The surface this binder covers is a run of helices on a RING-type E3 ubiquitin transferase from Oikopleura dioica. It mixes leucines, methionines and aromatic rings with polar and charged side chains. The binder has 67 residues and lays two helices across it.

Target sequence: MPNIFDQLHKEGKQLFEAKKYHQARQSFSEALLLSPDDPSMFCCGKILCSMNQANMGQALSDAEEFVGLCPNDFNAHHYLGLVHMSLDNHEDALNALATANRLKLAQDKSYAEFPSEDDDVFV

Starting binder: MSKKELKKIKEAYKLLKESYKEYKEAKKSGDYDFPDDPLEFYEDAIKSVKKYLKKKYPDLDVEEFLR

This is the structural model for those sequences.
Amino acid sequence: MPNIFDQLHKEGKQLFEAKKYHQARQSFSEALLLSPDDPSMFCCGKILCSMNQANMGQALSDAEEFVGLCPNDFNAHHYLGLVHMSLDNHEDALNALATANRLKLAQDKSYAEFPSEDDDVFV
Amino acid sequence: MSKKELKKIKEAYKLLKESYKEYKEAKKSGDYDFPDDPLEFYEDAIKSVKKYLKKKYPDLDVEEFLR
């Protein structure tokens, strides 16, 4: 049997594809209440639901929740930047996207170093 | 001052373009977990950046700057 997080993600995605954004958002929100190990896919799903409903106040609140849950996740700041840009909040959007870019560059540098570290360990 | 802000805007634009490309390629290959609605929001964000540049820096050749 698939675990509850896989089930809620699949249900939310199917509802999203059917354009049932309120129900999809409820499914992603239910998953987050159960404290998943990786909340990012459910947070992204919530934000996209809110944006598709043109409920930009809710979209901003959902993006801020993502940043709160995952402050060092590039995607959290990236989606916050998208929401602010959609609101024409250009200064806030640029600040969020600059943070996202900094985090992405830091992650890419760390990933590039893994092969060297692995070579030292195995060689 | 304005050079600092222009660099920040250019870096934000590049990030948006890169992310748009990545989502578009993931959708094409079938690895995309979400509908293509994020692509529309990336398109809108890219247009918003260009609109902001044209408004704030009217003497700037936006297309050349973002190239």

Every structure and binding outcome here comes from a computer prediction, not a measurement. Each step is compared with the working design, the best so far. Substituted residues always belong to the binder, and the partners they touch belong to the target.

## Step 1: L15V/F41Y/Y52Q

Binder L15, in the first helix, rests on target L97, A100 and N101. In the second helix, F41 lies against L48, M51 and N52, and Y52 against H90. The combination is predicted to be very harmful. No reliable complex emerges, so we cannot single out a cause.

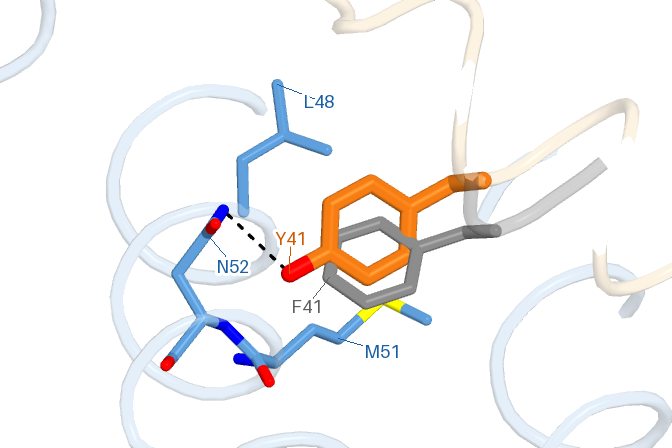
F41Y beside L48, M51 and N52, with the old side chain gray, the new one orange and target residues blue. Here and below, any dashes link polar atoms that lie close in one sampled model; the text counts only contacts that most of the models share.

## Step 2: A12M/E18D/S48Y

Binder A12 touches L97, E18 forms a salt bridge with K104, and S48 meets M85 while hydrogen bonding to D88 and H90. This step is predicted to be severely damaging. The binder's placement becomes uncertain, perhaps because two small interface residues grow much larger.

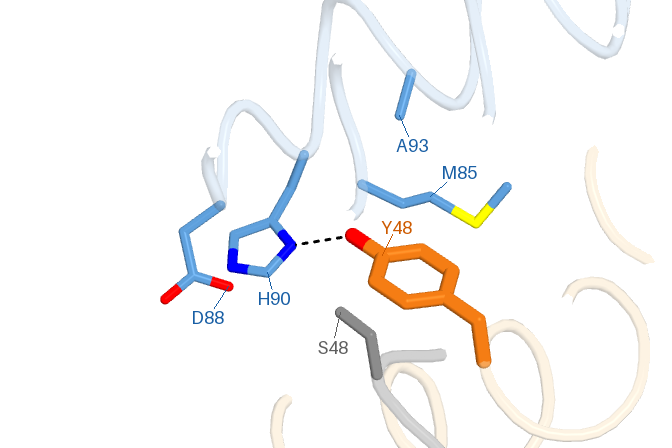
S48Y near target M85, D88 and H90.

## Step 3: F34Y/F41R/Y42F

All three sit in the second helix. F34 contacts F28, M41, G45 and L48, F41 covers L48, M51 and N52, and Y42 touches L82 and hydrogen bonds to H78. The changes are predicted to be strongly deleterious, leaving no trustworthy pose. Putting a hydroxyl and a charge against largely nonpolar patches may be costly.

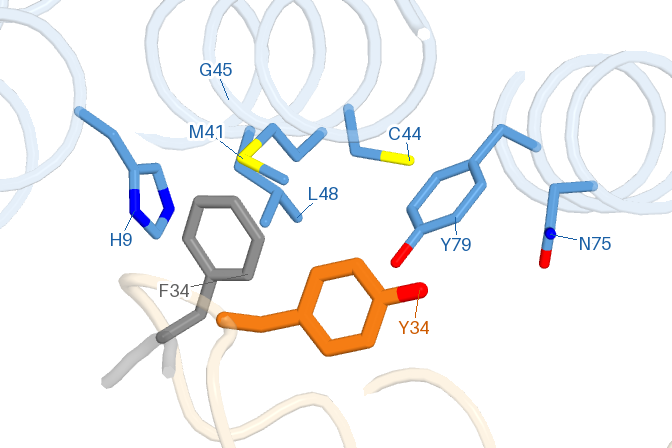
F34Y near target M41, G45 and L48.

## Step 4: A12H/D33N/Y52H

Binder A12 faces L97, and Y52 faces H90. Loop residue D33 touches H9 and holds K13 through a salt bridge and a backbone hydrogen bond. Together these substitutions are predicted to be very harmful. Without a dependable structure we can only guess that histidine crowds position 12.

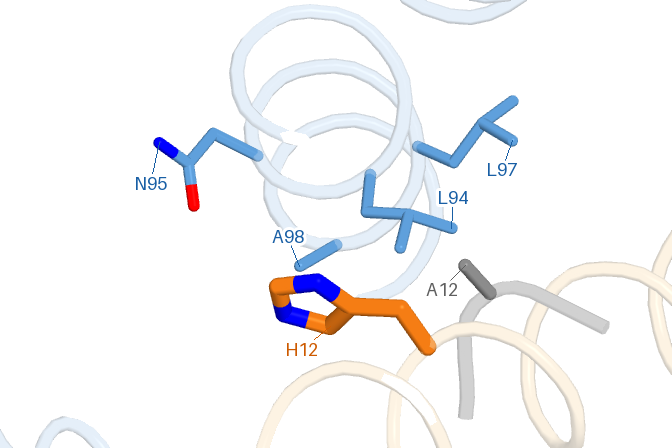
A12H among target L94, N95, L97 and A98.

## Step 5: D33E/P35A/Y42I

Here D33 gives up its place by H9 and K13, P35 lies against F16, and Y42 meets H78 and L82. The trio is predicted to be highly advantageous, and becomes the working design.

E33 keeps only the backbone bond to K13, A35 has no lasting partner, and I42 rests on L82. Binder E11 gains A98, while binder S48 loses its hydrogen bonds. These contacts do not explain the gain, though a smaller residue at 42 might let the helices settle better.

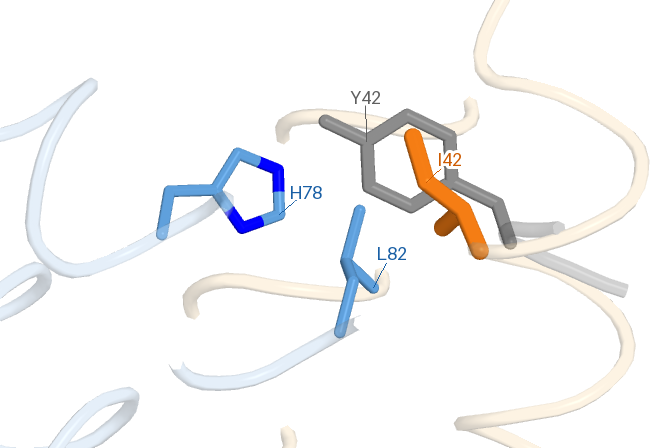
Y42I beside target H78 and L82.

## Step 6: Y23F/E33D/F41L

Binder Y23 grazes Y79, E33 has its backbone bond to K13, and F41 spans L48, M51 and N52. This set is predicted to be harmful. D33 recovers the K13 salt bridge and F23 stays marginal, but L41 reaches only M51. Leucine probably covers too little of that patch.

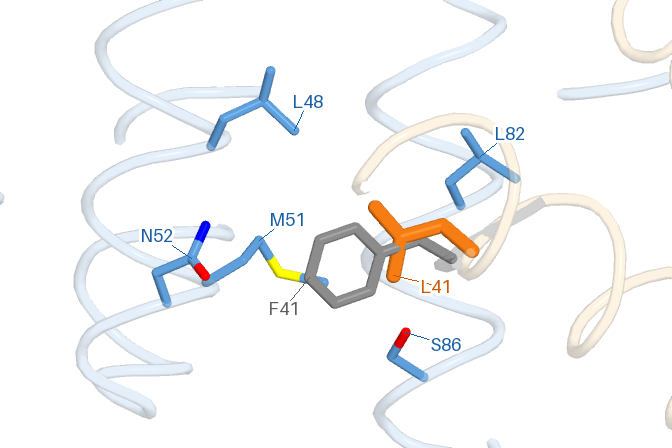
F41L near target L48, M51 and N52.

## Step 7: E11T/S19Y/D37A

Binder E11 touches A98 and N101 and pairs with R102, S19 hydrogen bonds to H78, and D37 brushes F16 and L48. The result is predicted to be severely damaging. T11 loses the salt bridge, Y19 presses against F74, H78 and K104, and A37 meets Y79. Binder I42 leaves L82, suggesting that bulk at 19 may displace the helices.

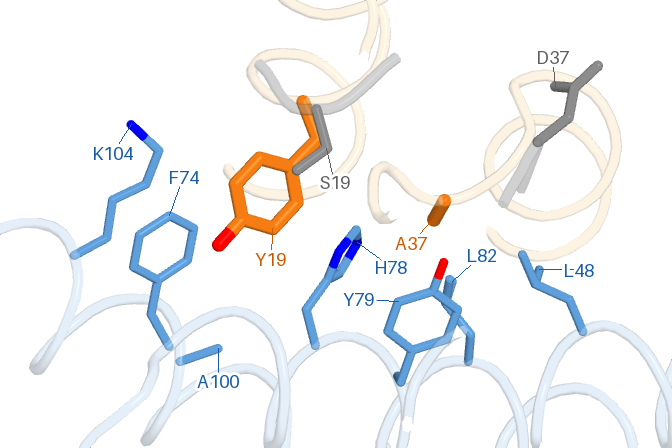
S19Y and D37A with target F74, H78, Y79 and K104.

## Step 8: I9A/D37V/V49E

Binder I9 leans on L94, D37 skims F16 and L48, and V49 skims M85 and L94. The step is predicted to be neutral, so the working design stands. A9 and E49 both touch L94, and V37 finds Y79 and L82 as binder I42 loses L82. Gains and losses may cancel.

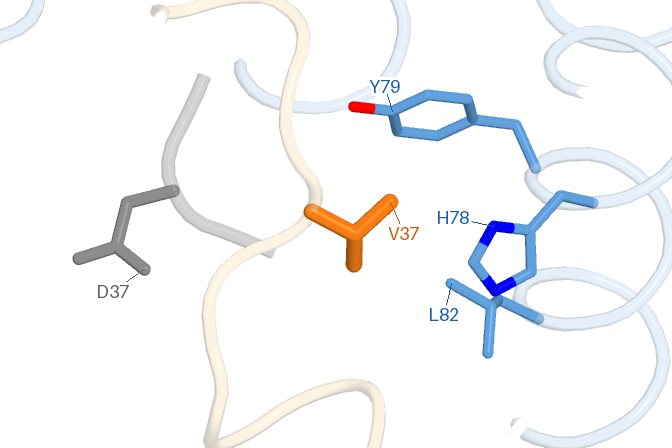
D37V near target H78, Y79 and L82, with the old binder overlaid on the new pose.

## Step 9: F34T/F41Q/S48I

In the working design F34 only brushes K13, F41 covers L48, M51 and N52, and S48 touches M85. Replacing them is predicted to be strongly deleterious. The binder repositions, with T34 out of contact, Q41 bonded to H78 and I48 still on M85. Losing both rings plausibly removes nonpolar surface that holds the helix in place.

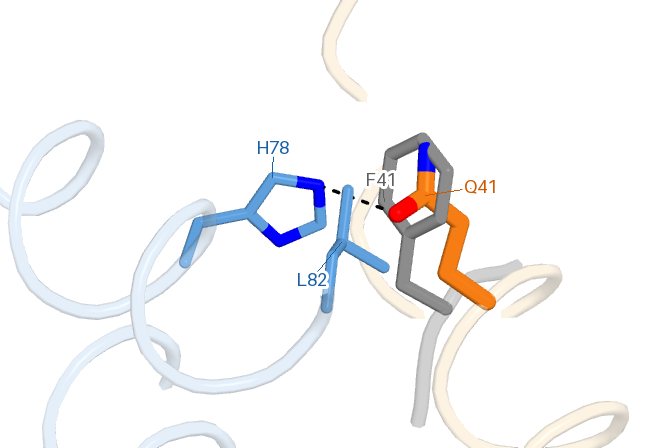
F41Q near target H78 and L82, with the old binder overlaid on the new pose.

## Step 10: K8E/A35P/K55A

Binder K8 lies along L94 and hydrogen bonds to N95, while A35 and K55 have no regular partners. These changes are predicted to be very harmful. P35 reaches F28 and G45, and A55 stays free, but E8 loses the target altogether. A negative charge may be unwelcome so near target E91.

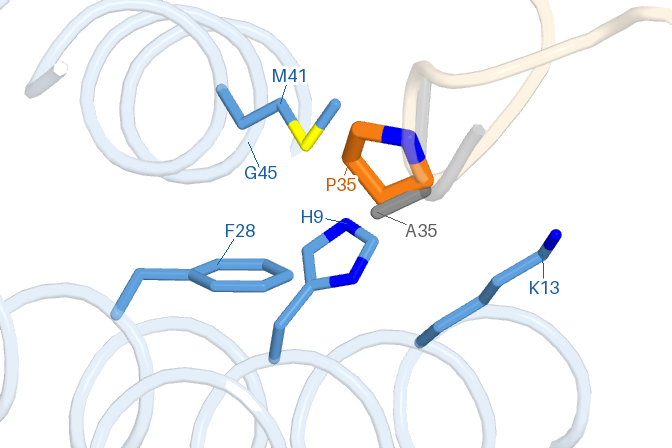
A35P near target F28 and G45.

## Step 11: K4R/L15F/Y23I

Binder K4 makes no lasting contact, L15 sits among H78, L97, A100 and N101, and Y23 grazes Y79. The set is predicted to be tolerated, without gain, and is not kept. F15 retains leucine's partners and adds F74 and K104, while R4 and I23 remain clear of the target. This hollow apparently has room for a ring.

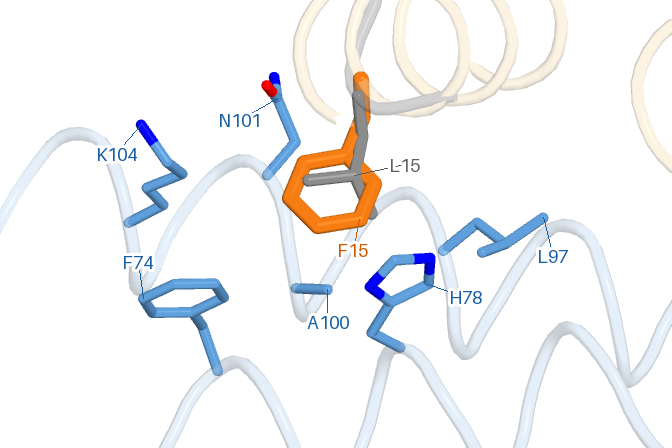
L15F among target F74, H78, L97, A100, N101 and K104.

## Step 12: K7Y/E18S/E33A

Binder K7 has no partner, E18 hardly reaches K104, and E33 bonds to K13 through the backbone. This is predicted to be harmless but no improvement. Y7 stays free, S18 remains marginal, and A33 merely brushes M41. None of the original side chains seems essential.

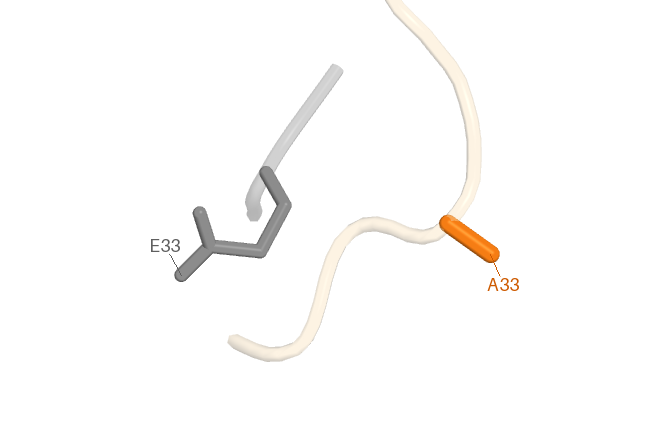
E33A, with the old binder overlaid on the new pose and no target residue close enough to draw.

## Step 13: K8R/E11L/A35V

Binder K8 contacts L94 and N95, E11 contacts A98, N101 and R102, and A35 is free. The combination is predicted to be deleterious. R8 keeps lysine's partners and adds a salt bridge to E91, and V35 stays free, but L11 only skims N101. As in step 7, losing the acid at 11 may matter.

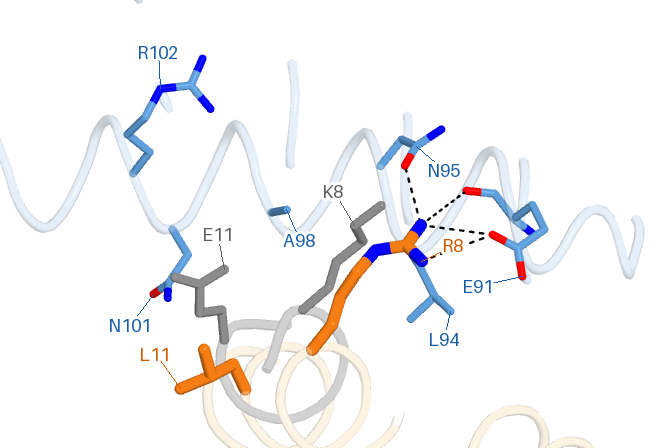
K8R and E11L with target E91, L94, N95, A98, N101 and R102.

## Step 14: E5H/P38A/F41Y

Binder E5 has no lasting partner, P38 rests on L48 and Y79, and F41 covers L48, M51 and N52. This step is predicted to be beneficial, and gives us a new working design.

H5 hydrogen bonds to E91, which also gains a salt bridge from binder K8. A38 just grazes Y79. Y41 keeps L48 and M51 while hydrogen bonding to N52 and the backbone there. Removing an acid near E91 and adding a hydroxyl at 41 could both help. F41Y also appeared in step 1, so its company may matter.

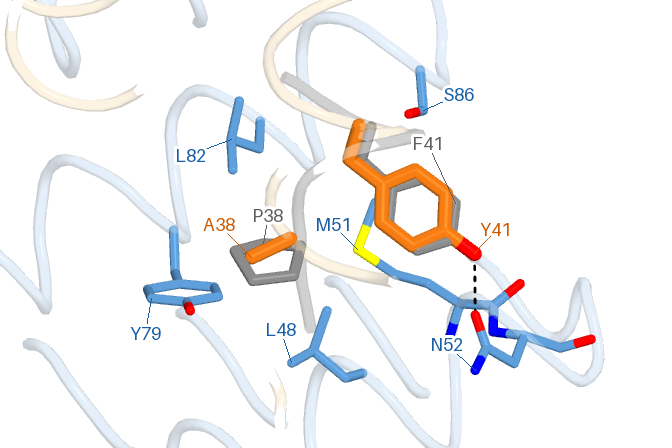
F41Y and P38A with target L48, M51, N52 and Y79.

## Step 15: E22A/Y23S/Y41W

Binder E22 pairs with K104, Y23 now hydrogen bonds to Y79, and Y41 engages L48, M51 and N52. Changing them is predicted to be damaging. A22 and S23 lose those polar links and lie near F122. W41 keeps M51 and a bond to N52, but loses L48 and the backbone bonds. Any of these losses could be responsible.

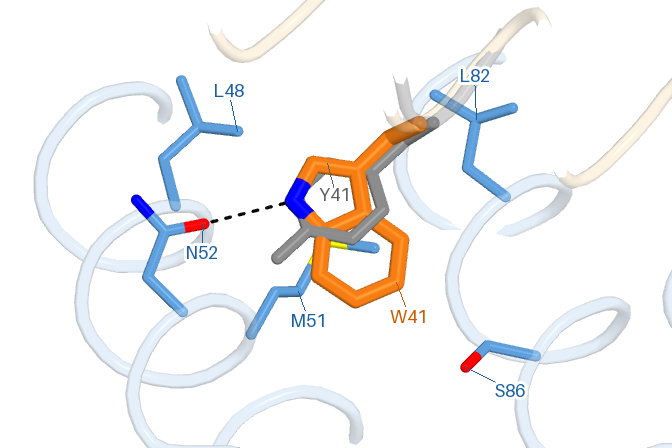
Y41W near target L48, M51 and N52.

## Step 16: K8L/Y23F/D37S

Binder K8 engages E91, L94 and N95, Y23 bonds to Y79, and D37 touches F16 and bonds to N52. The outcome is predicted to be neutral, and the working design stays. L8 lies on L94, N95 and A98, perhaps trading charge pairing for nonpolar contact. S37 preserves aspartate's contacts, and the bond F23 loses seems dispensable.

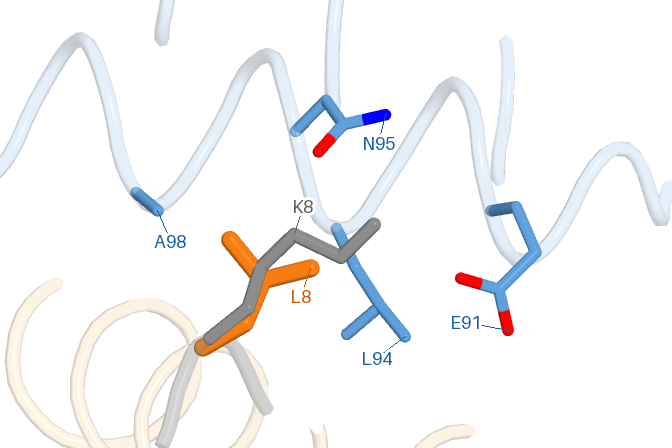
K8L among target E91, L94, N95 and A98.

## Step 17: K8Y/F34K/A38W

Binder K8 meets E91, L94 and N95, F34 nestles among F16, F28, G45 and L48, and A38 grazes Y79. These substitutions are predicted to be severely damaging. The binder adopts another pose, with Y8 by H90, E91 and L94, K34 by D108, and W38 by K104, L105 and D108. A charge at 34 and bulk at 38 probably fit the original site poorly.

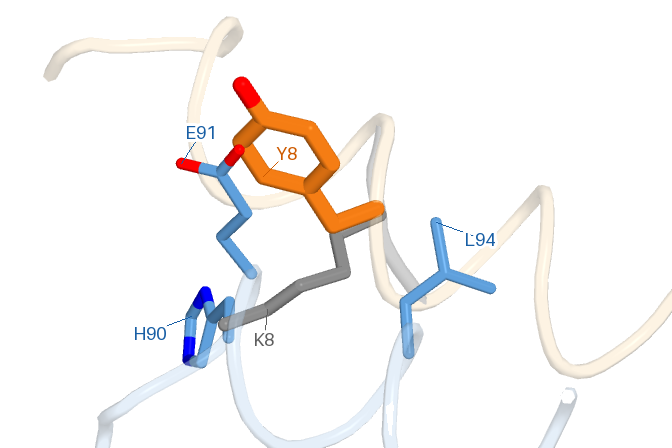
K8Y near target H90, E91 and L94, with the old binder overlaid on the new pose.

## Step 18: E11D/A12G/E33V

Binder E11 touches A98, A12 touches L94 and L97, and E33 lies on K13 and bonds to H9. The changes are predicted to be tolerated, with no advantage, and are not kept. D11 reaches A98 and N101, G12 brushes L97 and A98, and V33 meets K13 and E17. Keeping 11 acidic and 12 small may be enough.

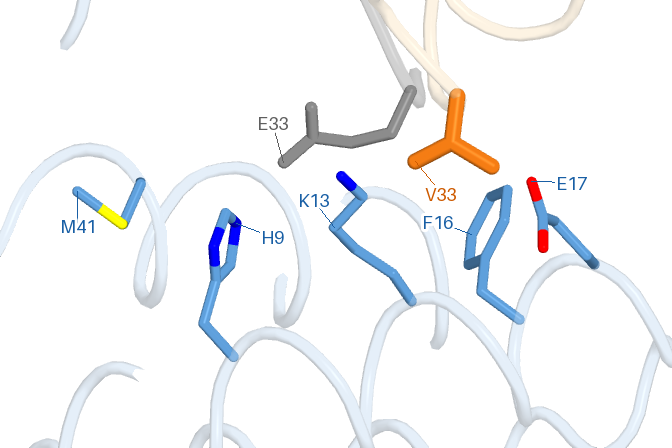
E33V near target H9, K13 and E17.

## Step 19: E18D/S19L/Y52L

Binder E18 and S19 lightly touch K104 and H78 respectively, while Y52 lies on H90 and L94 and bonds to E91. This combination is predicted to be harmful. D18 loses contact, L19 pushes against F74, H78 and K104, and L52 keeps only H90. Contacts elsewhere on both helices disappear, again hinting that bulk at 19 acts as a wedge.

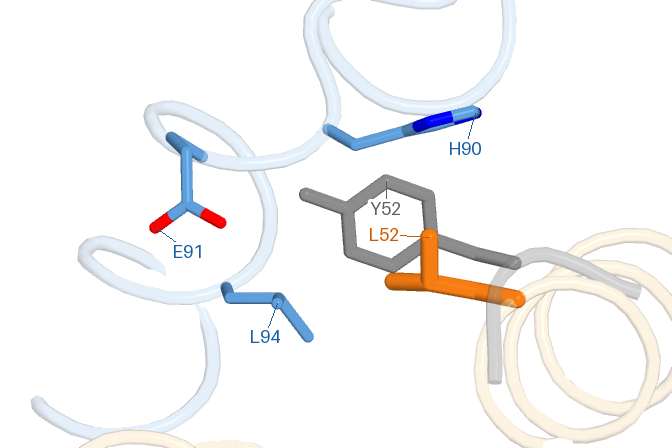
Y52L near target H90, E91 and L94.

## What this target wants

The best design is that of step 14, carrying E5H/D33E/P35A/P38A/F41Y/Y42I. Its modelled interface is confident, and it is predicted to be far better than the start.

Final binder: MSKKHLKKIKEAYKLLKESYKEYKEAKKSGDYEFADDALEYIEDAIKSVKKYLKKKYPDLDVEEFLR

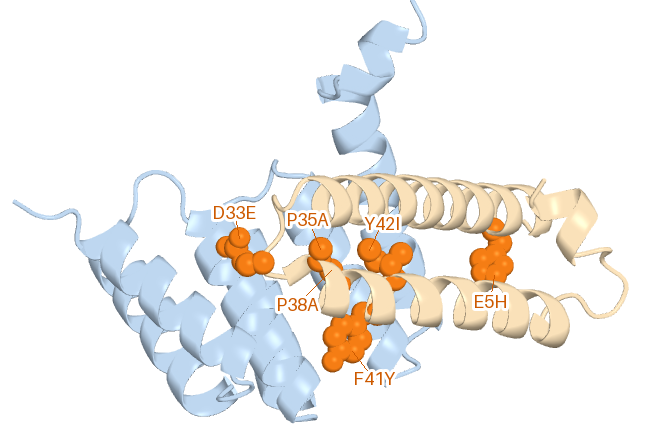
The final complex, with the target pale blue, the binder pale orange and side chains that differ from the start as orange spheres.

Because substitutions came in groups, each preference is an inference. On the first helix, the predictions favor leucine or phenylalanine at binder position 15 against target L97, A100 and N101, small residues at 12 and 19, and an acid at 11. Near target E91 and L94, they favor histidine at 5 and lysine or leucine at 8.

On the second helix, they favor phenylalanine at 34 in the nonpolar patch around target F28 and L48, tyrosine at 41 by M51 and N52, isoleucine at 42 on L82, and tyrosine at 52 on H90 and L94. Positions 33 and 37 accept varied side chains.

The predictions argue against an acid at 8, bulk at 12, 19, 38 or 48, and a charged or polar replacement for the ring at 34 or 41.